# A nanobody against a ZPR1-type zinc finger protein

We start with a 125-residue nanobody, modelled with its CDR2 and CDR3 loops against the strands of a ZPR1-type zinc finger domain-containing protein from unclassified Desulfurococcales.

The target, possibly one domain of that protein: MITENLNLKYLGEEIVECINCGKKTFRIRHYLYKVPYFGSVVLEVGICDRCGFRRNDVSVIDAGKPMRIVVKIRRKEDLNALVVKSSRATIIIPELGIEVNPGPIAPGYITTIEGILMNILDIIPSECFDERKSCYSKVKEIRKAIEGELPFTLIIEDPTGRSDVKGKGLSIIKEELTQS

The starting nanobody: QVQLQESGGGTVQPGGSLKLSCSAAPERLSSFIGVGWFRQAPGQEREFVAGILWSLGITYYADSVKGRFTISRDNAMNAVYLQMNSVKAEDTAVYYCAAGNLDGAISSEESYDYWGQGTQVTVSS

In silico complex, binder last:
């Protein structure tokens, strides 16, 4: 049964200072989640009991050193690969000139590579959907990528090492980020 | 078969401090998702004290010890520690180390696969 066989187990909670209201009322509940075909992750569900501010995060269970993950997307099937993106990770797609840096309140999430492209469309300025604007070409490129018609490189840089990507037949290179 | 070994127990005066240690063999503690400390006083049920998710370093505490006890881990030493400060008479108990892959809450005994034999802590004047 899906609810009884949910791969989601409550681990515990902590209360910390809320970034939004400053009071020590930000409740973070932790869950172990076994993601099919991926492995185990820890989900963080944060809600401030005072001001209602919400922030979620996610981490692979075997988090380690700062990592750069480079994925080559060549086939439409590659878009189905699963991505765990922690709240601290930067998303880069060089062929499209895209870099999405995390702000202080950025969430972590689990999605597909297709889902990442759709999230990028959501943050594109609305005027770029006008065919008369020069930036419309970027919207067209992203749409082609979503349809599997444009090969690209997805790069995830995570200084916490809590992000990962998995998919059958993917070309994935992982390398440690070094500090100077 | 995994063996957990506690050490550091003893007698301590109220308000004093004591540090407990736990190690594992032949598996290292780092091979488990979680490590916890539980305690059992005479005539009472065993209760959760503190726990830690090994890789992420996230810690959890029972309300009765928050602010007084600190759990920590050290991968190089293959150890988990319980620093007990401002101890009270009610902290007198046998303290157990537990480790496992957590099929439930970190505060639940059922979540842990392996248990140590325990070390006695006695708080007396």
């Amino acid at each position: 049964m899906i609810t009884e066989n949910l791969n989601l187990k409550y681990l515990g909670e902590e209360i910390v200072e809320c970034i939004n209201c400053g009071k020590k009322t930000f409740r973070i509940r932790h869950y172990l989640y076994k993601v099919p075909y991926f492995g185990s992750v820890v989900l963080e569900v944060g809600i401030c009991d005072r001001c209602g501010f919400r922030r979620n995060d996610v981490s692979v269970i075997d988090a380690g050193k700062p990592m750069r993950i480079v994925v080559k997307i060549r086939r439409k099937e590659d878009l189905n690969a699963l991505v765990v993106k922690s709240s601290r990770a930067t998303i880069i797609i060089p062929e499209l000139g895209i870099e999405v840096n995390p702000g202080p309140i950025a969430p972590g999430y689990i999605t597909t590579i297709e889902g990442i492209l759709m999230n990028i469309l959501d943050i594109i300025p609305s005027e770029c959907f006008d065919e008369r604007k020069s930036c419309y070409s970027k919207v067209k490129e992203i749409r082609k990528a979503i349809e599997g018609e444009l090969p690209f490189t997805l790069i995830i840089e995570d200084p916490t090492g809590r992000s990962d990507v998995k998919g059958k037949g993917l070309s994935i290179i992982k390398e440690e980020l070094t500090q100077s | 078969q995994v063996q957990l070994q506690e050490s550091g127990g003893g007698t301590v005066q109220p308000g004093g401090s004591l540090k407990l240690s736990c190690s594992a063999a032949p598996e290292r503690l780092s091979s488990f998702i979680g490590v916890g400390w539980f305690r059992q006083a005479p005539g009472q049920e065993r209760e959760f004290v503190a726990g830690i998710l090994w890789s992420l370093g996230i810690t959890y505490y029972a309300d009765s010890v928050k602010g007084r006890f600190t759990i920590s881990r050290d991968n190089a030493m293959n150890a988990v520690y319980l620093q007990m400060n401002s101890v009270k008479a009610e902290d007198t108990a046998v303290y157990y180390c537990a480790a496992g892959n957590l099929d439930g809450a970190i505060s639940s005994e059922e979540s842990y696969d392996y248990w140590g034999q325990g070390t006695q802590v006695t708080v007396s004047s």

Numbering is sequential along each chain, with no antibody scheme. All the structures and outcomes here come from prediction, not from measured binding.

In CDR3, binder Ala105 and Ile106 form backbone hydrogen bonds with target Tyr10 and Leu11. Binder Leu53 and Leu102 rest against that same leucine. In CDR2, Leu56 lies on target Val42 and Ser59, Ile58 meets target His30, and Tyr60 covers target Gly12, Glu13 and His30, hydrogen bonding to the histidine.

Each candidate carries substitutions in the binder and is compared with the parent sequence, the best design so far.

## Ile58Asn

Ile58 sits against target His30, and we swap it for a polar residue of similar size. The candidate is disfavored by the calculation. No reliable pose emerges, perhaps because an amide covers the histidine ring less well than a hydrocarbon does.

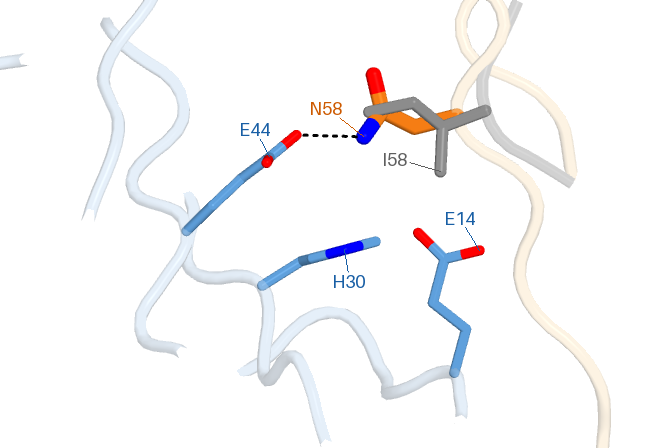
Ile58Asn near target Glu14, His30 and Glu44, with the old side chain gray, the new one orange and target residues blue. The close-ups each come from a single predicted structure, whose polar contacts are dashed; the text counts only contacts that most of the models share.

## Asn101Asp + Ile106Val

Asn101 only grazes target Leu32, while Ile106 bonds to the backbone of target Leu11. The modelled interaction gets stronger, and this becomes the parent sequence.

Asp101 still just grazes Leu32. Val106 keeps the backbone bond and now also packs against Leu11, and binder Leu56 gains a backbone hydrogen bond to target Arg162. The shorter valine may fit more snugly, but we cannot divide the credit between the substitutions.

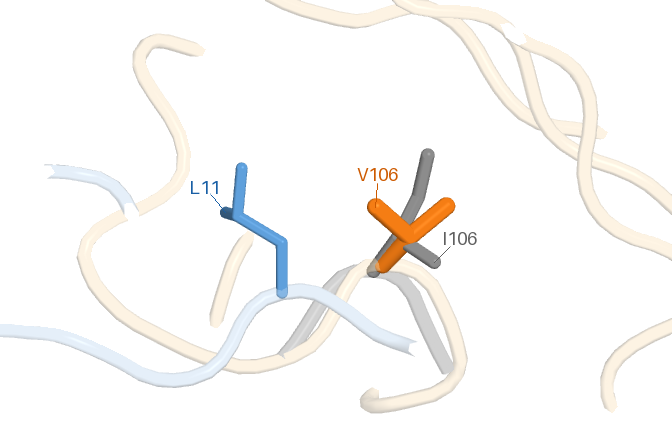
Ile106Val beside target Leu11.

## Ile58Tyr + Ala105Phe

Ile58 now lightly brushes target Glu14, His30 and Glu44, and Ala105 pairs with the backbone of target Tyr10. With aromatic rings at both positions, the modelled interaction gets far weaker. The model cannot place the binder with confidence. A ring at 105 might crowd the backbone pairing, though either change could be responsible.

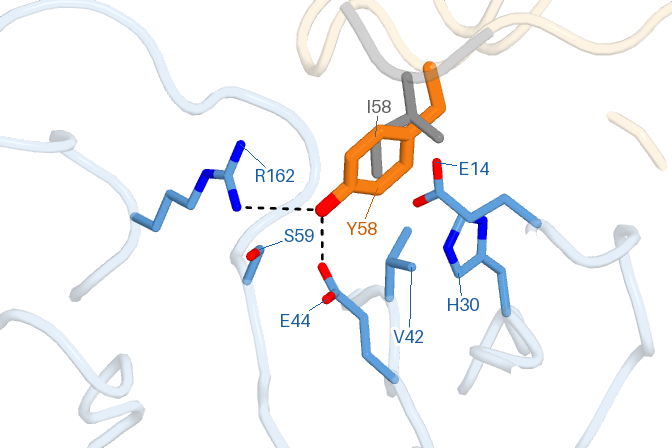
Ile58Tyr among target His30, Val42, Glu44 and their neighbors.

## Asp103Glu + Ala105Val

Asp103 lies at the fringe of target Lys9 and Lys34, and Ala105 bonds to target Tyr10. This pair is strongly disfavored by the calculation, with no dependable pose. Glutamate preserves the charge, so we might suspect the extra bulk at 105, but neither substitution is tested alone.

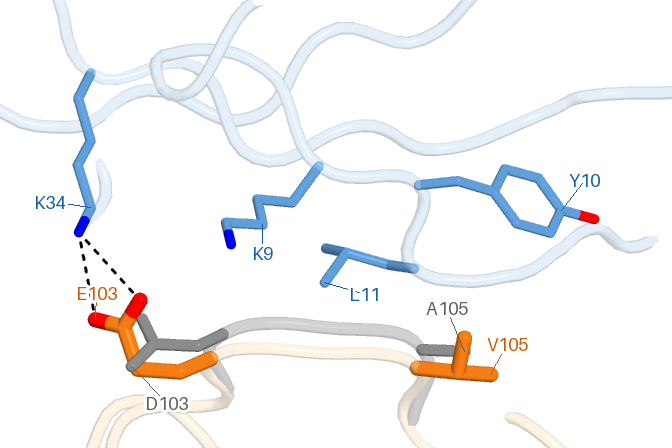
Asp103Glu + Ala105Val near target Lys9, Tyr10, Leu11 and Lys34.

## Leu56Ala + Asp101Leu

Leu56 nestles against target Val42, Ser59 and Arg162, with its backbone bonded to the arginine. Asp101 scarcely reaches target Leu32. Here the modelled interaction becomes much weaker, and the placement is uncertain. Alanine probably leaves the patch around Val42 underfilled, and losing the charge at 101 may also matter.

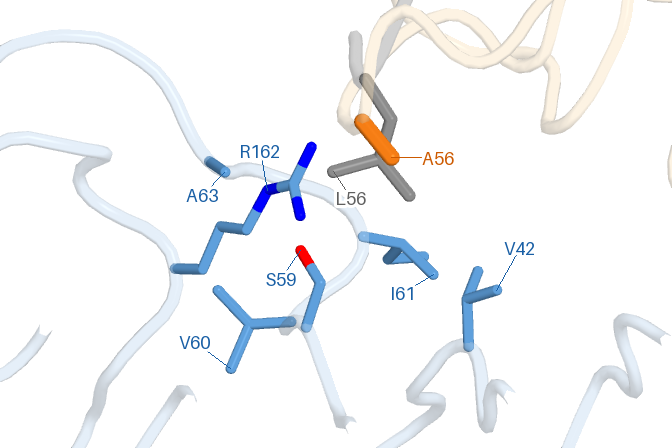
Leu56Ala near target Val42, Ser59, Ile61 and Arg162.

## Ser55Asn

Ser55 rests on Asp62, in a target loop. Asparagine here is favored by the calculation, and we carry it forward in the parent sequence. It keeps the Asp62 contact and adds a hydrogen bond to the backbone of target Ile61. The longer side chain plausibly reaches a partner that serine cannot.

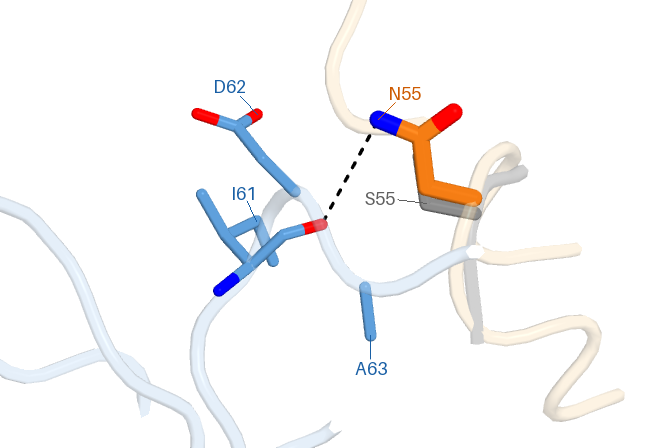
Ser55Asn beside target Ile61, Asp62 and Ala63.

## Ile58Trp

Back at Ile58, which makes only glancing contact with target His30 and Glu44, we try tryptophan. The modelled interaction gets weaker.

The ring does pack against target His30, Val42, Glu44 and Ser59, but binder Asn55 loses its bond to target Ile61. The bulk may nudge CDR2 out of position. Covering more surface need not improve a design.

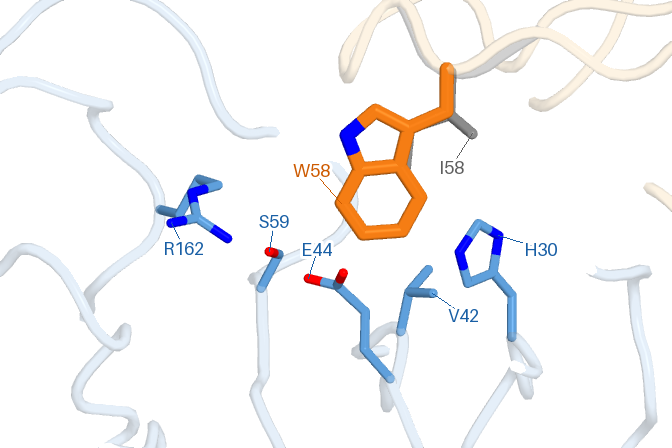
Ile58Trp with target His30, Val42, Glu44, Ser59 and Arg162.

## Leu56Val

We shorten Leu56, which lies on target Val42, Ser59 and Arg162, by one carbon. The modelled interaction is essentially unchanged, so the parent sequence stays.

Val56 keeps the backbone bond to Arg162 but packs against target Ile61 instead. Binder Ile58 settles onto target His30, while Asn55 loses its bond to Ile61. The gains and losses seem to cancel.

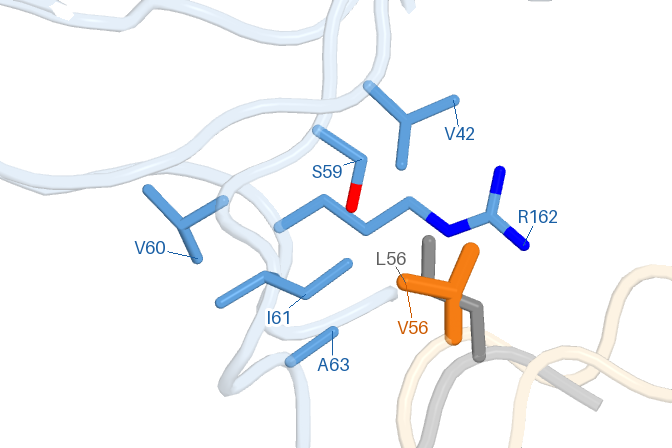
Leu56Val near target Val42, Ser59, Ile61 and Arg162.

## Leu56Met + Val106Ala

Leu56 covers the target's Val42 patch, and Val106 holds target Leu11 through both backbone and side chain. The candidate is heavily disfavored by the calculation.

The binder adopts another pose, with Met56 against target Leu43 and Asn56, and Ala106 just skimming target Leu6 and Leu8. Changing a branched side chain in each loop may remove too much of the original fit.

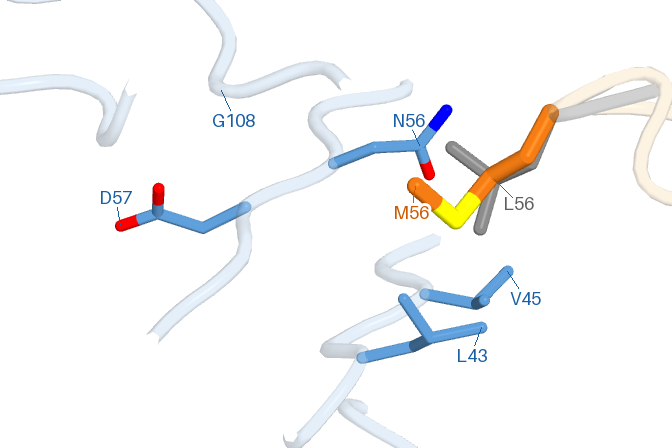
Leu56Met near target Leu43, Val45 and Asn56, with the parent binder overlaid on the candidate's pose.

## Gly104Asn + Ala105Gly

Gly104 passes lightly over target Lys9, Tyr10 and Leu11, next to the bond between binder Ala105 and Tyr10. With the glycine moved along one position, the modelled interaction gets weaker.

Asn104 finds no lasting contact, and Gly105 merely brushes Tyr10 and Leu11, without the backbone bond. Moving the flexible point probably reshapes the loop.

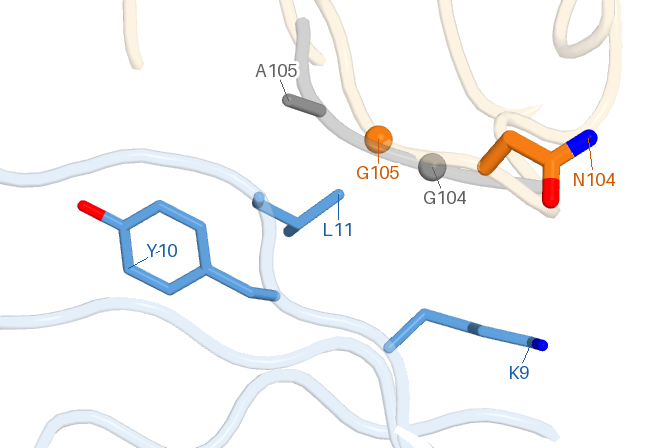
Gly104Asn + Ala105Gly along target Lys9, Tyr10 and Leu11.

## Leu56Val + Gly104Leu

Valine again replaces Leu56 on the target's Val42 patch, while leucine replaces Gly104 beside target Lys9 to Leu11. The modelled interaction is far weaker.

CDR2 rearranges as it does with Leu56Val alone. Leu104 hardly touches target Tyr10 and Leu11, and binder Ala105 loses its backbone bond. Since Leu56Val alone is neutral, the comparison points to Gly104Leu. The loop may need a backbone shape that glycine adopts most easily.

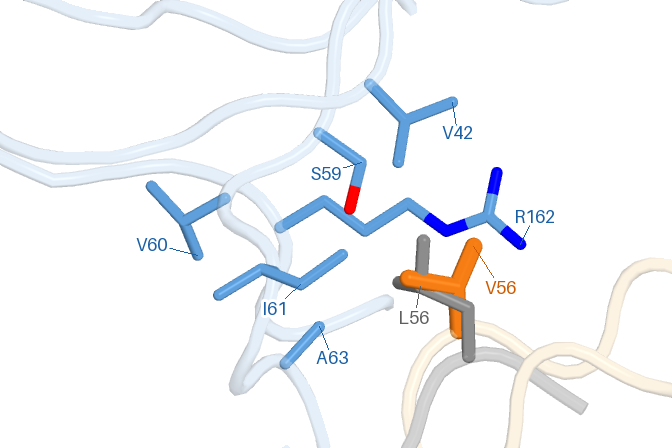
Leu56Val near target Val42, Ser59, Ile61 and Arg162.

## Asn55Asp + Tyr60Gly

Asn55 bonds to target Ile61 and rests on Asp62. Tyr60 covers target Gly12 and His30 and hydrogen bonds to the latter. This combination is strongly disfavored by the calculation.

The pose changes: Asp55 forms a salt bridge with target Arg54, and Gly60 is left faintly touching target Leu6. Losing the ring and putting a negative charge beside Asp62 could each undermine the original placement.

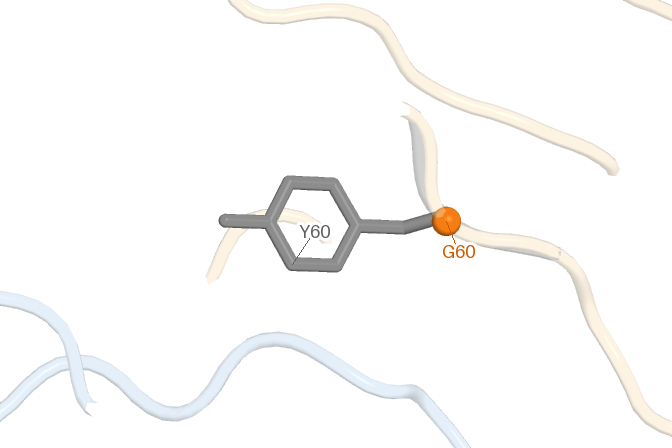
Tyr60Gly, with the parent binder overlaid on the candidate's pose and no target residue near enough to draw.

## Gly104Val + Val106Ile

Gly104 skims target Lys9 to Leu11, and Val106 grips Leu11. The modelled interaction weakens sharply, and no trustworthy pose is found. Isoleucine at 106 supports the backbone bond in the starting design, so losing the glycine is the likelier cause.

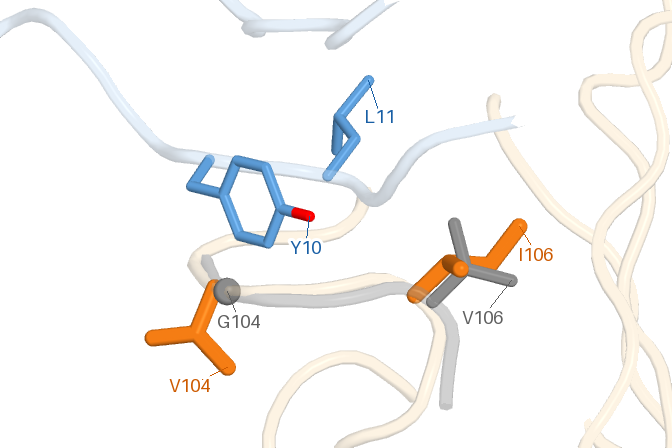
Gly104Val + Val106Ile beside target Tyr10 and Leu11.

## Tyr60Lys + Leu102Trp

Tyr60 lies over target Gly12 and His30, and Leu102 leans on target Leu11. The candidate is disfavored by the calculation, by a wide margin, and has no settled pose. Lysine lacks a flat face to lay on that surface, and tryptophan may be too large beside Leu11. Either could account for it.

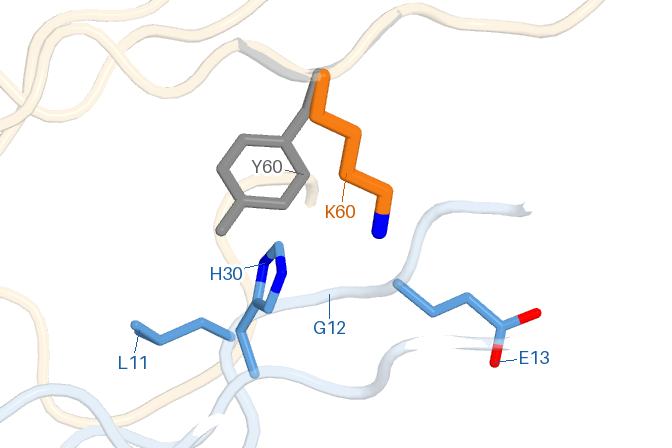
Tyr60Lys near target Leu11, Gly12, Glu13 and His30, with the candidate overlaid on the parent's pose.

## Tyr60Ser + Val106His

Tyr60 bonds to target His30, and Val106 to target Leu11. With serine and histidine in their places, the modelled interaction gets much weaker, and the binder's position is unresolved. Serine keeps a hydroxyl but probably lacks the reach, while a polar ring may suit Leu11 poorly.

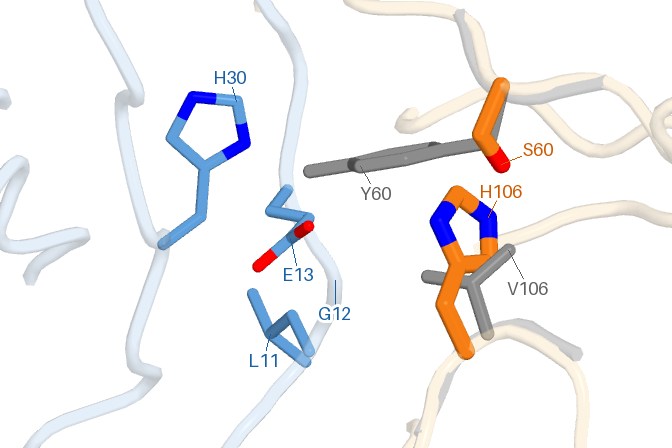
Tyr60Ser near target Leu11, Gly12, Glu13 and His30, with the candidate overlaid on the parent's pose.

## Leu56Lys + Gly104Tyr

Leu56 contacts target Val42, Ser59 and Arg162, and Gly104 runs past target Lys9 to Leu11. The pair is heavily disfavored by the calculation, again without a credible pose. Lysine would bring positive charge near Arg162, and tyrosine may distort CDR3, though we cannot separate these effects.

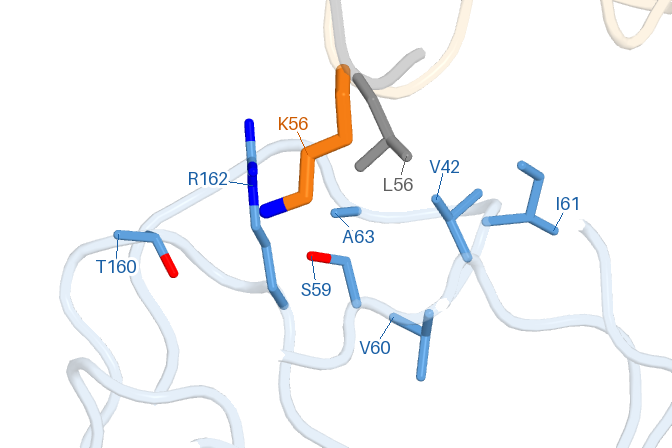
Leu56Lys near target Val42, Ser59 and Arg162, with the candidate overlaid on the parent's pose.

## Arg28Pro + Trp54Tyr

Neither Arg28 in CDR1 nor Trp54 in CDR2 makes a steady contact with the target. The modelled interaction gets stronger, and the candidate becomes the parent sequence.

The new residues make no steady contact either, and binder Asn55 loses its bond to target Ile61. The contacts do not explain this gain. Proline might stiffen CDR1, but that is conjecture.

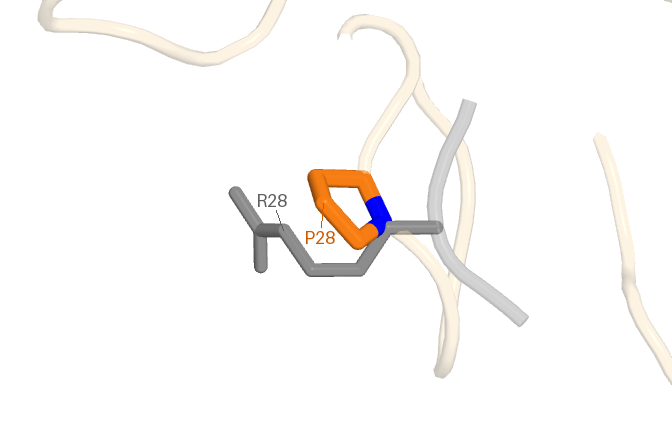
Arg28Pro, with no target residue near enough to draw.

## Arg28Pro + Trp54Tyr + Ser55Asn + Asn101Asp + Ile106Val

These are the substitutions carried into the best design overall. Its modelled interaction is far stronger than the starting one, although the predicted interface is only moderately confident.

The final sequence: QVQLQESGGGTVQPGGSLKLSCSAAPEPLSSFIGVGWFRQAPGQEREFVAGILYNLGITYYADSVKGRFTISRDNAMNAVYLQMNSVKAEDTAVYYCAAGDLDGAVSSEESYDYWGQGTQVTVSS

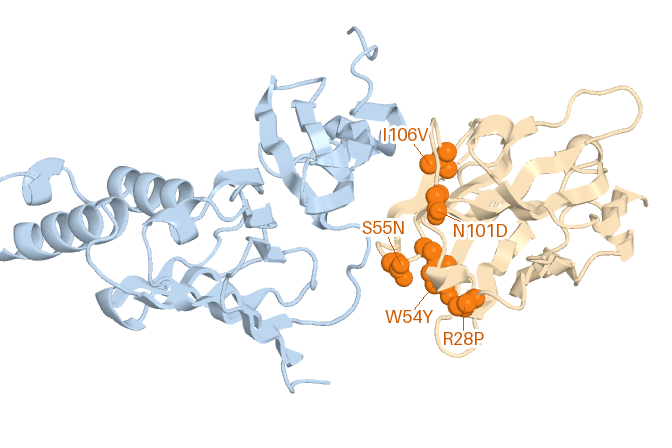
The final complex, with the target pale blue, the binder pale orange and side chains that differ from the start as orange spheres.

So what does this target want? The predictions favor backbone pairing with target Tyr10 and Leu11, supplied by a small alanine at binder position 105 and a compact valine at 106, with glycine kept at 104. They favor aliphatic side chains around target Leu11, from binder Leu53, Leu102 and Val106. In the final model, binder Ile33 adds similar packing on target Leu32 and Ile61.

In CDR2, the predictions favor tyrosine at 60 to cover target Gly12 and bond to His30, and isoleucine at 58 over the alternatives tried. Position 56 suits a branched hydrophobic residue, leucine or valine, with its backbone bonded to target Arg162. Asparagine is preferred to serine at 55, although its extra hydrogen bond does not persist.

What they suggest avoiding is a side chain at 104, bulk at 58 or 105, loss of the ring at 60, and like charges beside target Asp62 or Arg162. Most of those warnings rest on paired substitutions, so they remain inferences.